The target is a macro domain-containing protein from Thermotogota.

Target sequence: MRRIQLENNRVIEIIQGNITEENTDAIVNAANGYLKHGGGVAGAIVRAGGEVIQKQSNEYVSENGPLNVSDVAITGAGKMRARYVIHVHGPKKSTEGYAKLLYKSFYNILSKGDELELSSISIPAVSSGIFGVPKVECAKAFFKALLDYFNRNPASSIKLIRACNIDDETTNIFEEISLNYF

Starting binder sequence: MPRITFPQLVLLVREARRRGDPEFTAALLRILPRMAATGDSPEIQRELERVVRKSMSPGEVEAFFRRQRR

Modelled complex:
């Protein structure tokens, strides 16, 4: 675990844990573009939160079409302690320009959080599971997006970001990479 | 006014912020977590209609929903 104190009373925490048990205002789902939540983090989120998450996901896609890569959508979090789920369609390893798109994915999560005036968000290593993006590249994109976003948006409502991953390997990589940015 | 879905309510928050209308934004943000937790209801829809009509003209409402169709 690493705790990084930033300016304006902001904190980044890097933790090993189950994102479905987080009590931040929002948690992030590593989603596909159709918001069909079957396995991995997405499956765990729907199992923990309940049917409202898939129902509101279906409403989004019906009204707006599927998410483009880097796009975000919001649903409620059902029975979980968090209030919202921010679903993001991250790039695959095979996607040309995946590093820039992953950076944009994390930036859009933060921008959406500000739009809803959230104070805290828990974020997993988006795209680093089935989508195949290397965990080091995910961590680089994540910390670069945090650095840039808060520098550009000093009045952001967001005070706490928790990088939350279930496995020790991802958590350790995020701790190591964070030293290059903070 | 058509029924407002959860994704459309999120877009209305963005619209209220774009307008620089803090009372409209605050009102929408009081409703949003209720719809997020329990889903839609006639009570939520009546409250949304009151809030939207207070802050947006009929023409503005029509334009907002037209943009959402495509």
């Amino acid at each position: 675990m690493r705790r990084i104190q930033l300016e304006n009373n902001r904190v980044i925490e890097i933790i090993q844990g189950n994102i479905t048990e987080e009590n931040t205002d929002a948690i992030v789902n590593a989603a596909n573009g159709y918001l069909k939540h079957g396995g991995g983090v997405a499956g765990a989120i729907v199992r923990a939160g309940g049917e409202v998450i898939q129902k509101q996901s279906n409403e989004y896609v019906s009204e707006n079409g599927p998410l483009n890569v880097s796009d975000v959508a919001i649903t409620g979090a059902g029975k979980m302690r968090a209030r919202y789920v921010i679903h993001v369609h991250g790039p695959k390893k095979s996607t040309e320009g995946y590093a820039k798109l992953l950076y944009k994915s994390f930036y859009n999560i933060l921008s959406k959080g500000d739009e809803l005036e959230l104070s805290s968000i828990s974020i997993p290593a988006v795209s680093s599971g089935i989508f195949g993006v290397p965990k080091v590249e995910c961590a680089k994109a994540f910390f670069k997006a945090l650095l840039d976003y808060f520098n550009r948006n000093p009045a952001s409502s967001i005070k706490l970001i928790r990088a939350c991953n279930i496995d020790d390997e991802t958590t350790n990589i995020f701790e190591e990479i964070s030293l290059n940015y903070f | 006014m058509p029924r407002i879905t959860f994704p459309q309510l999120v877009l209305l928050v963005r619209e209220a912020r774009r307008r620089g209308d803090p009372e409209f934004t605050a009102a929408l943000l009081r409703i949003l977590p209720r719809m997020a937790a329990t889903g839609d209801s006639p009570e939520i829809q009546r409250e949304l209609e009151r809030v939207v009509r207070k802050s947006m003209s009929p023409g503005e409402v029509e334009a907002f929903f037209r943009r959402q169709r495509r």

All structures described here, and all gains, losses and ties in binding, were computed rather than measured.

## Variant 1: V10M

V10, on the binder's first helix, rested against target I74 and was changed to methionine. The V10M variant showed much poorer predicted binding than its parent sequence, the starting design. M10 reached both I74 and L116 of the target, and binder R17 gained contacts, but binder L29 and L32 lost target L116, and L29 also lost target E117. The longer side chain probably crowded the second helix off this hydrophobic patch.

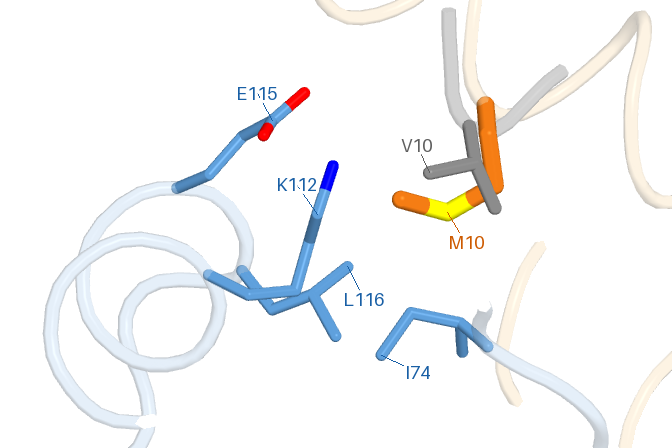
V10M, with the old side chain in gray, the new one in orange, and target I74, K112, E115 and L116 in blue. The close-ups each come from a single predicted structure, whose polar contacts are dashed; only those that persist from model to model count as bonds in the text.

## Variant 2: F6N

F6N replaced a first-helix ring that lay among target Q56, I74, T75 and Y84. The predicted outcome, compared with the parent sequence, was a large loss. Asparagine still touched Q56 and hydrogen-bonded to the I74 backbone, but gave up T75 and Y84. A small polar group apparently could not substitute for a broad aromatic surface.

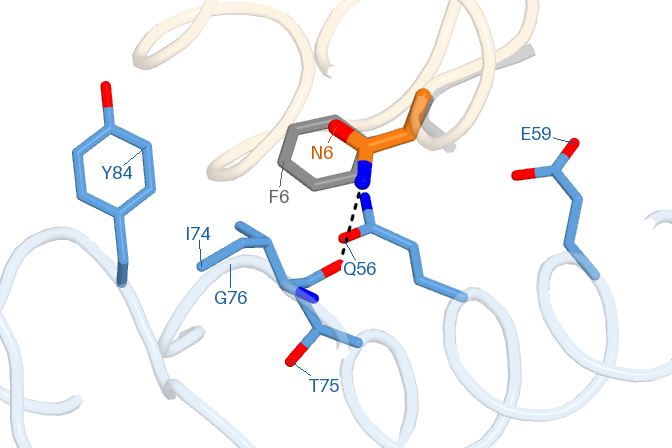
F6N with target Q56, E59, I74, T75, G76 and Y84.

## Variant 3: F6K

F6K put lysine in place of the same ring, beside target I74 and Y84. Relative to the parent sequence, it made the modelled interaction far weaker. The binder could not be placed reliably, so there were no new contacts to interpret. As with asparagine, the likely cost was losing the ring, here perhaps compounded by burying a charge.

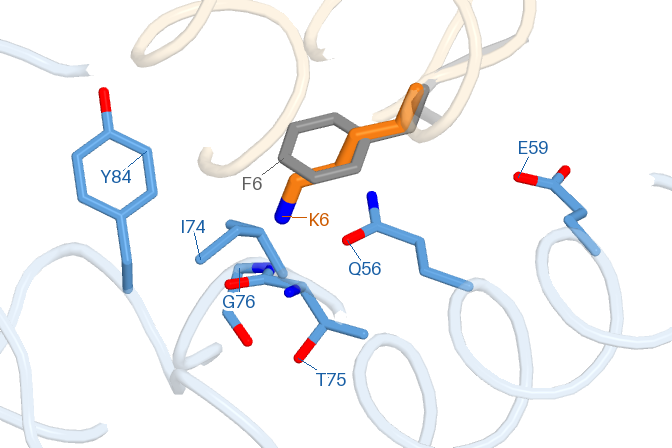
F6K, laid onto the earlier design's pose, with target Q56, E59, I74, T75, G76 and Y84.

## Variant 4: T38E

T38, on the binder's second helix, had no consistent contact with the target. The T38E variant showed essentially unchanged predicted binding and was not kept. Glutamate found no partner either, which probably explains why the added charge mattered so little.

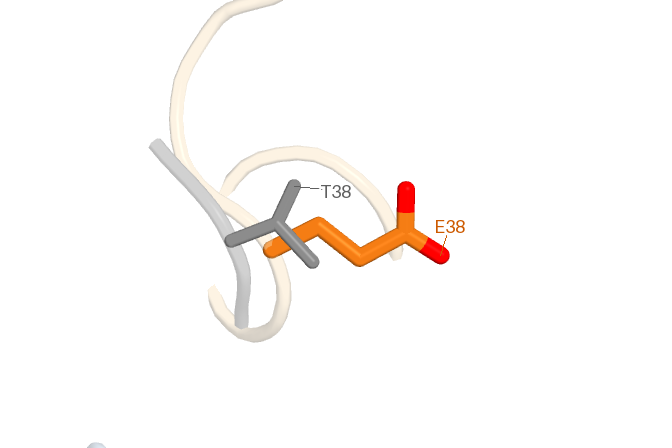
T38E, with no target residue near enough to draw.

## Variant 5: R14K

R14K altered a first-helix arginine that leaned on target E115 and formed a salt bridge with it, close to the like charge of target K112. Against the parent sequence, the computed result was a wash, and arginine stayed. Lysine still touched E115, but had neither the bridge nor the close approach to K112. Lost attraction and relieved repulsion may have cancelled.

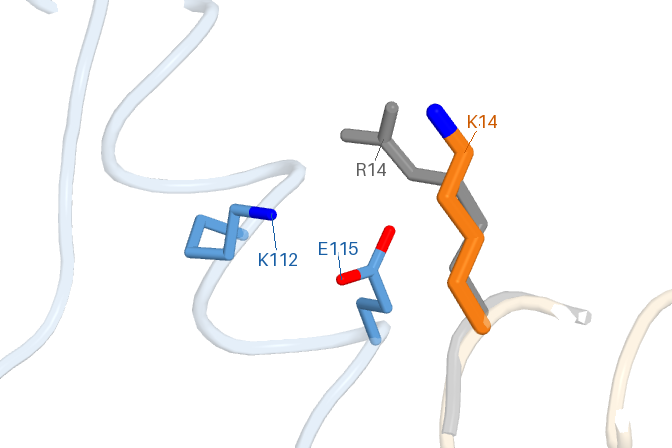
R14K with target K112 and E115.

## Variant 6: M35Y

M35Y replaced a second-helix methionine that only grazed target Q56. The mutation made the predicted interaction stronger, and this variant became the parent sequence. Y35 had no persistent target contact, although binder R17 gained a hydrogen bond to the backbone of target E115. The contacts do not clearly explain the gain; tyrosine may have steadied the binder's own fold.

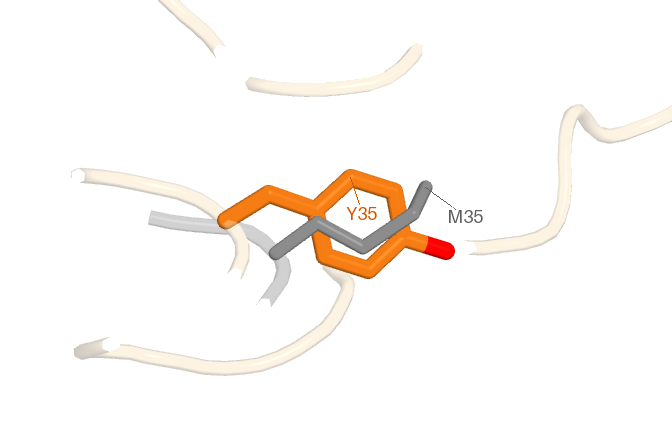
M35Y, with no target residue within drawing range.

## Variant 7: R17V

Binder R17, on the first helix, now lay along target E115 and E117, hydrogen-bonding to the backbone of the former and pairing with the charge of the latter. The R17V variant showed far poorer computed binding and was dropped. Valine merely brushed E115, presumably because a short, uncharged side chain could provide neither polar interaction.

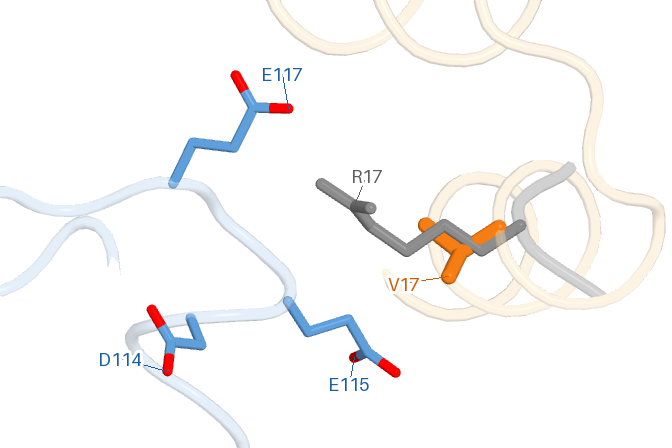
R17V with target D114, E115 and E117.

## Variant 8: A36Y

A36Y introduced tyrosine where a second-helix alanine sat against target Y84. The predicted outcome was a large loss relative to the parent sequence, which was retained. No dependable arrangement of the complex emerged. The helix probably ran too close to the target here to accommodate a ring.

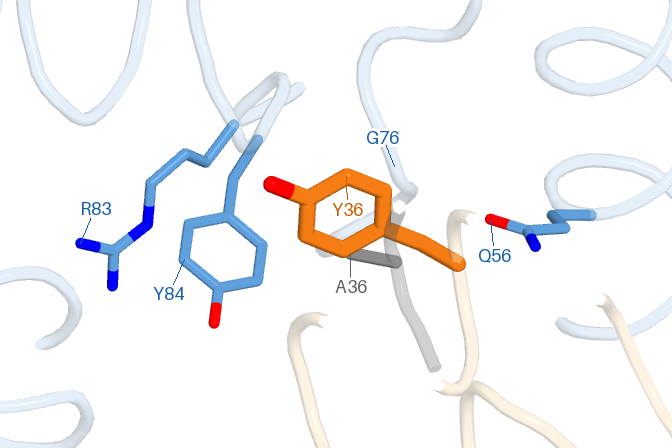
A36Y with target Q56, G76, R83 and Y84.

## Variant 9: R69K

R69K changed a fourth-helix arginine that made only glancing contact with target E63 and N64. It left the modelled interaction neither stronger nor weaker and was not adopted. Lysine made no lasting contact, suggesting that this end of the binder contributed little.

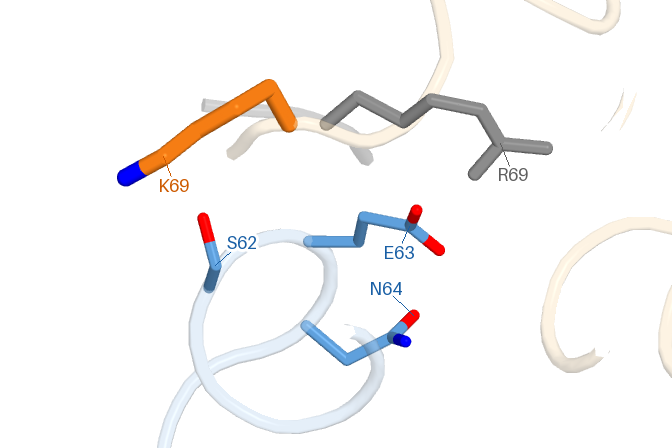
R69K with target S62, E63 and N64.

## Variant 10: P22R

P22, early in the binder's second helix, had no regular partner on the target. The P22R variant showed about the same predicted binding as the parent sequence, so proline remained. Arginine also stayed clear of the target. Binder R17 lost its hydrogen bond to the target E115 backbone, which suggests that this bond alone was not decisive.

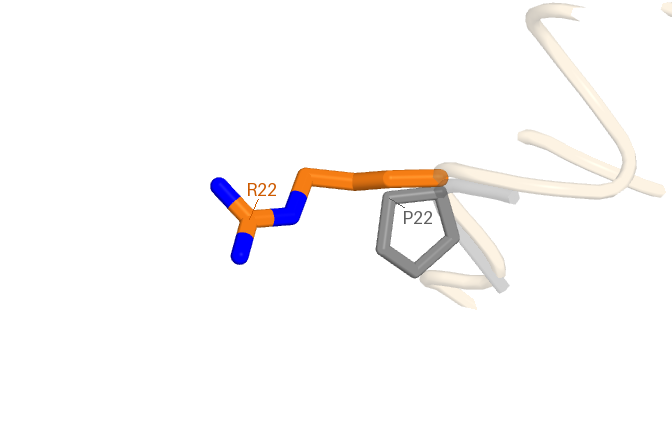
P22R, with no target residue close enough to appear.

## Variant 11: A36G

A36G removed the binder methyl group that touched target Y84. With the parent sequence as the reference, the computed outcome was a gain, and M35Y+A36G was carried forward. G36 formed a backbone-to-backbone hydrogen bond with target G78. Binder P33 settled against target R83 and Y84, and the binder's Y35 backbone bonded to target Q56, although binder L32 lost target L116. Glycine likely let the two main chains approach more closely, which also fits the result with tyrosine.

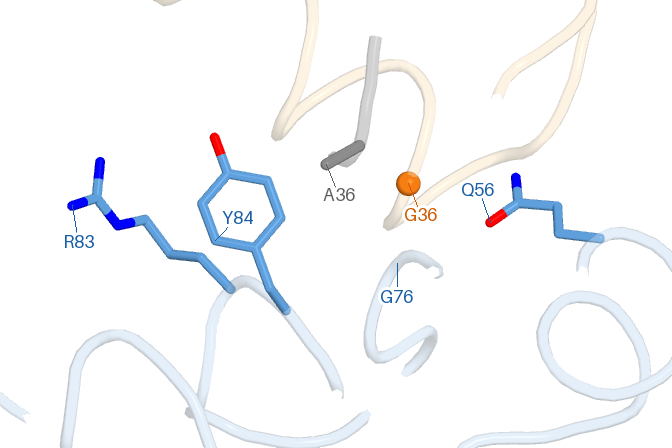
A36G with target Q56, G76, R83 and Y84.

## Variant 12: Q8A

Q8A shortened a first-helix glutamine that by now only skimmed target E63. The predicted interaction was about as strong as that of the parent sequence, and the mutation was not kept. Alanine skimmed E63 too, while binder P7 lost its contact with that residue. The glutamine side chain seemed dispensable.

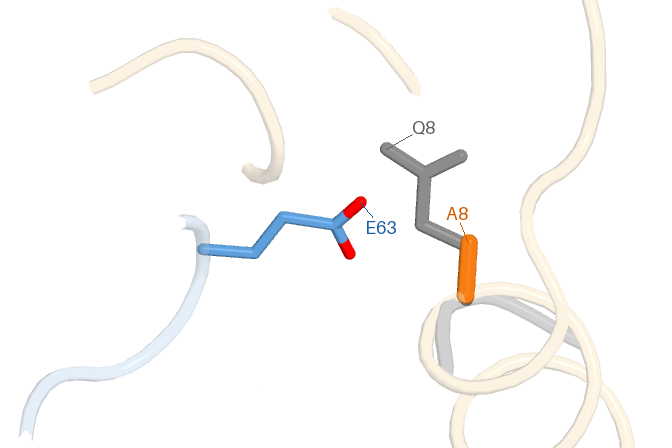
Q8A with target E63.

## Variant 13: R17K

R17K exchanged the binder arginine spanning target E115 and E117 for lysine. The variant showed no real change in computed binding, and arginine was retained. Lysine kept the contact with E115 and the salt bridge to E117, though not the backbone hydrogen bond. Taken with valine, this suggests that reach and positive charge were what counted.

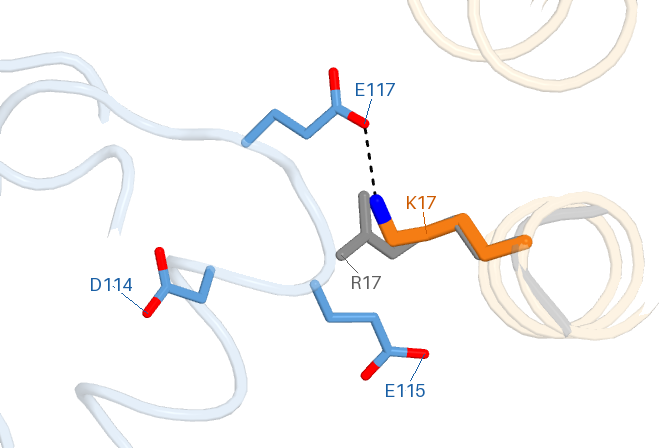
R17K with target D114, E115 and E117.

## Variant 14: G39L

G39, in the loop after the binder's second helix, lay just within reach of target V52 and Q56. The predicted outcome for G39L was a loss, leaving the parent sequence in place. Leucine did make contact with target V52 and K55, and binder G36 gained a backbone hydrogen bond to target A77. These added contacts do not explain the result; the loop may have needed a backbone geometry easier for glycine to adopt.

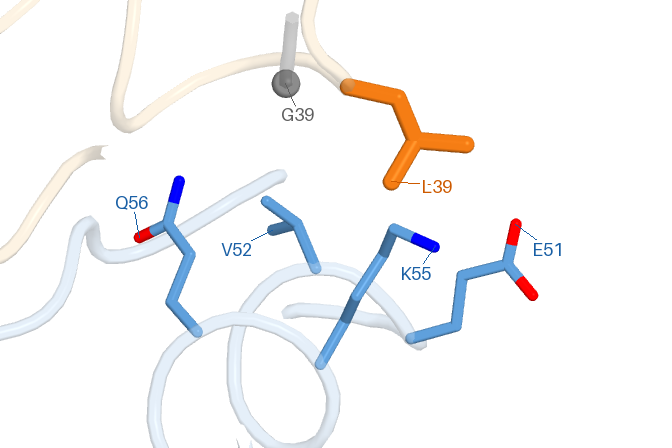
G39L with target E51, V52, K55 and Q56.

## Variant 15: L32V

L32V shortened a second-helix leucine that lay against target Y84. Relative to the parent sequence, it weakened the modelled interaction and was discarded. Valine still touched Y84, but binder F6 and P33 both lost it, and F6 also lost target G76. The shorter, beta-branched residue, less suited to a helix, probably disturbed the cluster around that tyrosine.

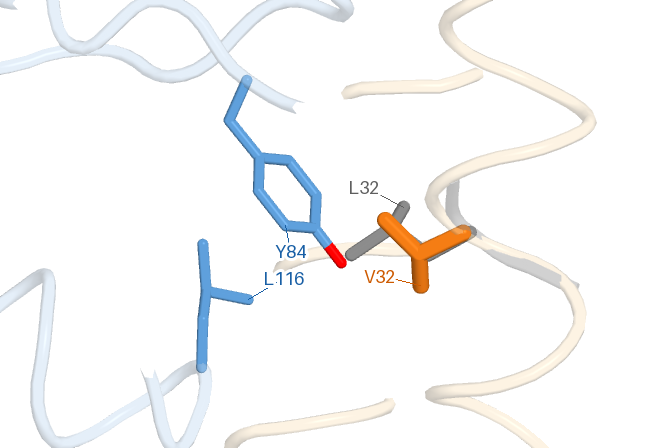
L32V with target Y84 and L116.

## The resulting design

The best design overall was M35Y+A36G, with a confidently modelled interface and far better predicted binding than the start.

Final binder sequence: MPRITFPQLVLLVREARRRGDPEFTAALLRILPRYGATGDSPEIQRELERVVRKSMSPGEVEAFFRRQRR

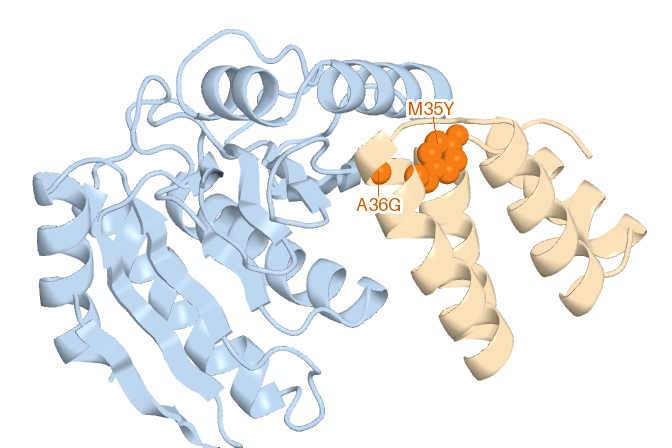
The whole final complex, with the target in pale blue, the binder in pale orange, and side chains that differ from the start as orange spheres.

## What this target wants from a binder

The predictions favor a closely fitted hydrophobic group over target I74, Y84 and L116. On the binder, that means an aromatic F6, a compact V10 and leucine at 32, accompanied by L29 and P33, which were not varied. They also favor glycine at binder position 36, where the backbone meets target G78, glycine over leucine at 39 and, for less clear reasons, tyrosine over methionine at 35.

At the acidic rim, the models favor a long, positive side chain at binder position 17 to pair with target E117. Arginine and lysine served about equally there, as they did at binder position 14 beside target E115. In the final model, binder R3 formed a salt bridge with target E59, binder T5 hydrogen-bonded to target E63, and binder P7 lay against target E59, Y60 and E63, though none of these binder positions was tested.

The single substitutions at binder positions 8, 22, 38 and 69 made little predicted difference. The changes the predictions most strongly discourage are a polar or charged residue at 6, a longer side chain at 10, a short nonpolar one at 17 and bulk at 36.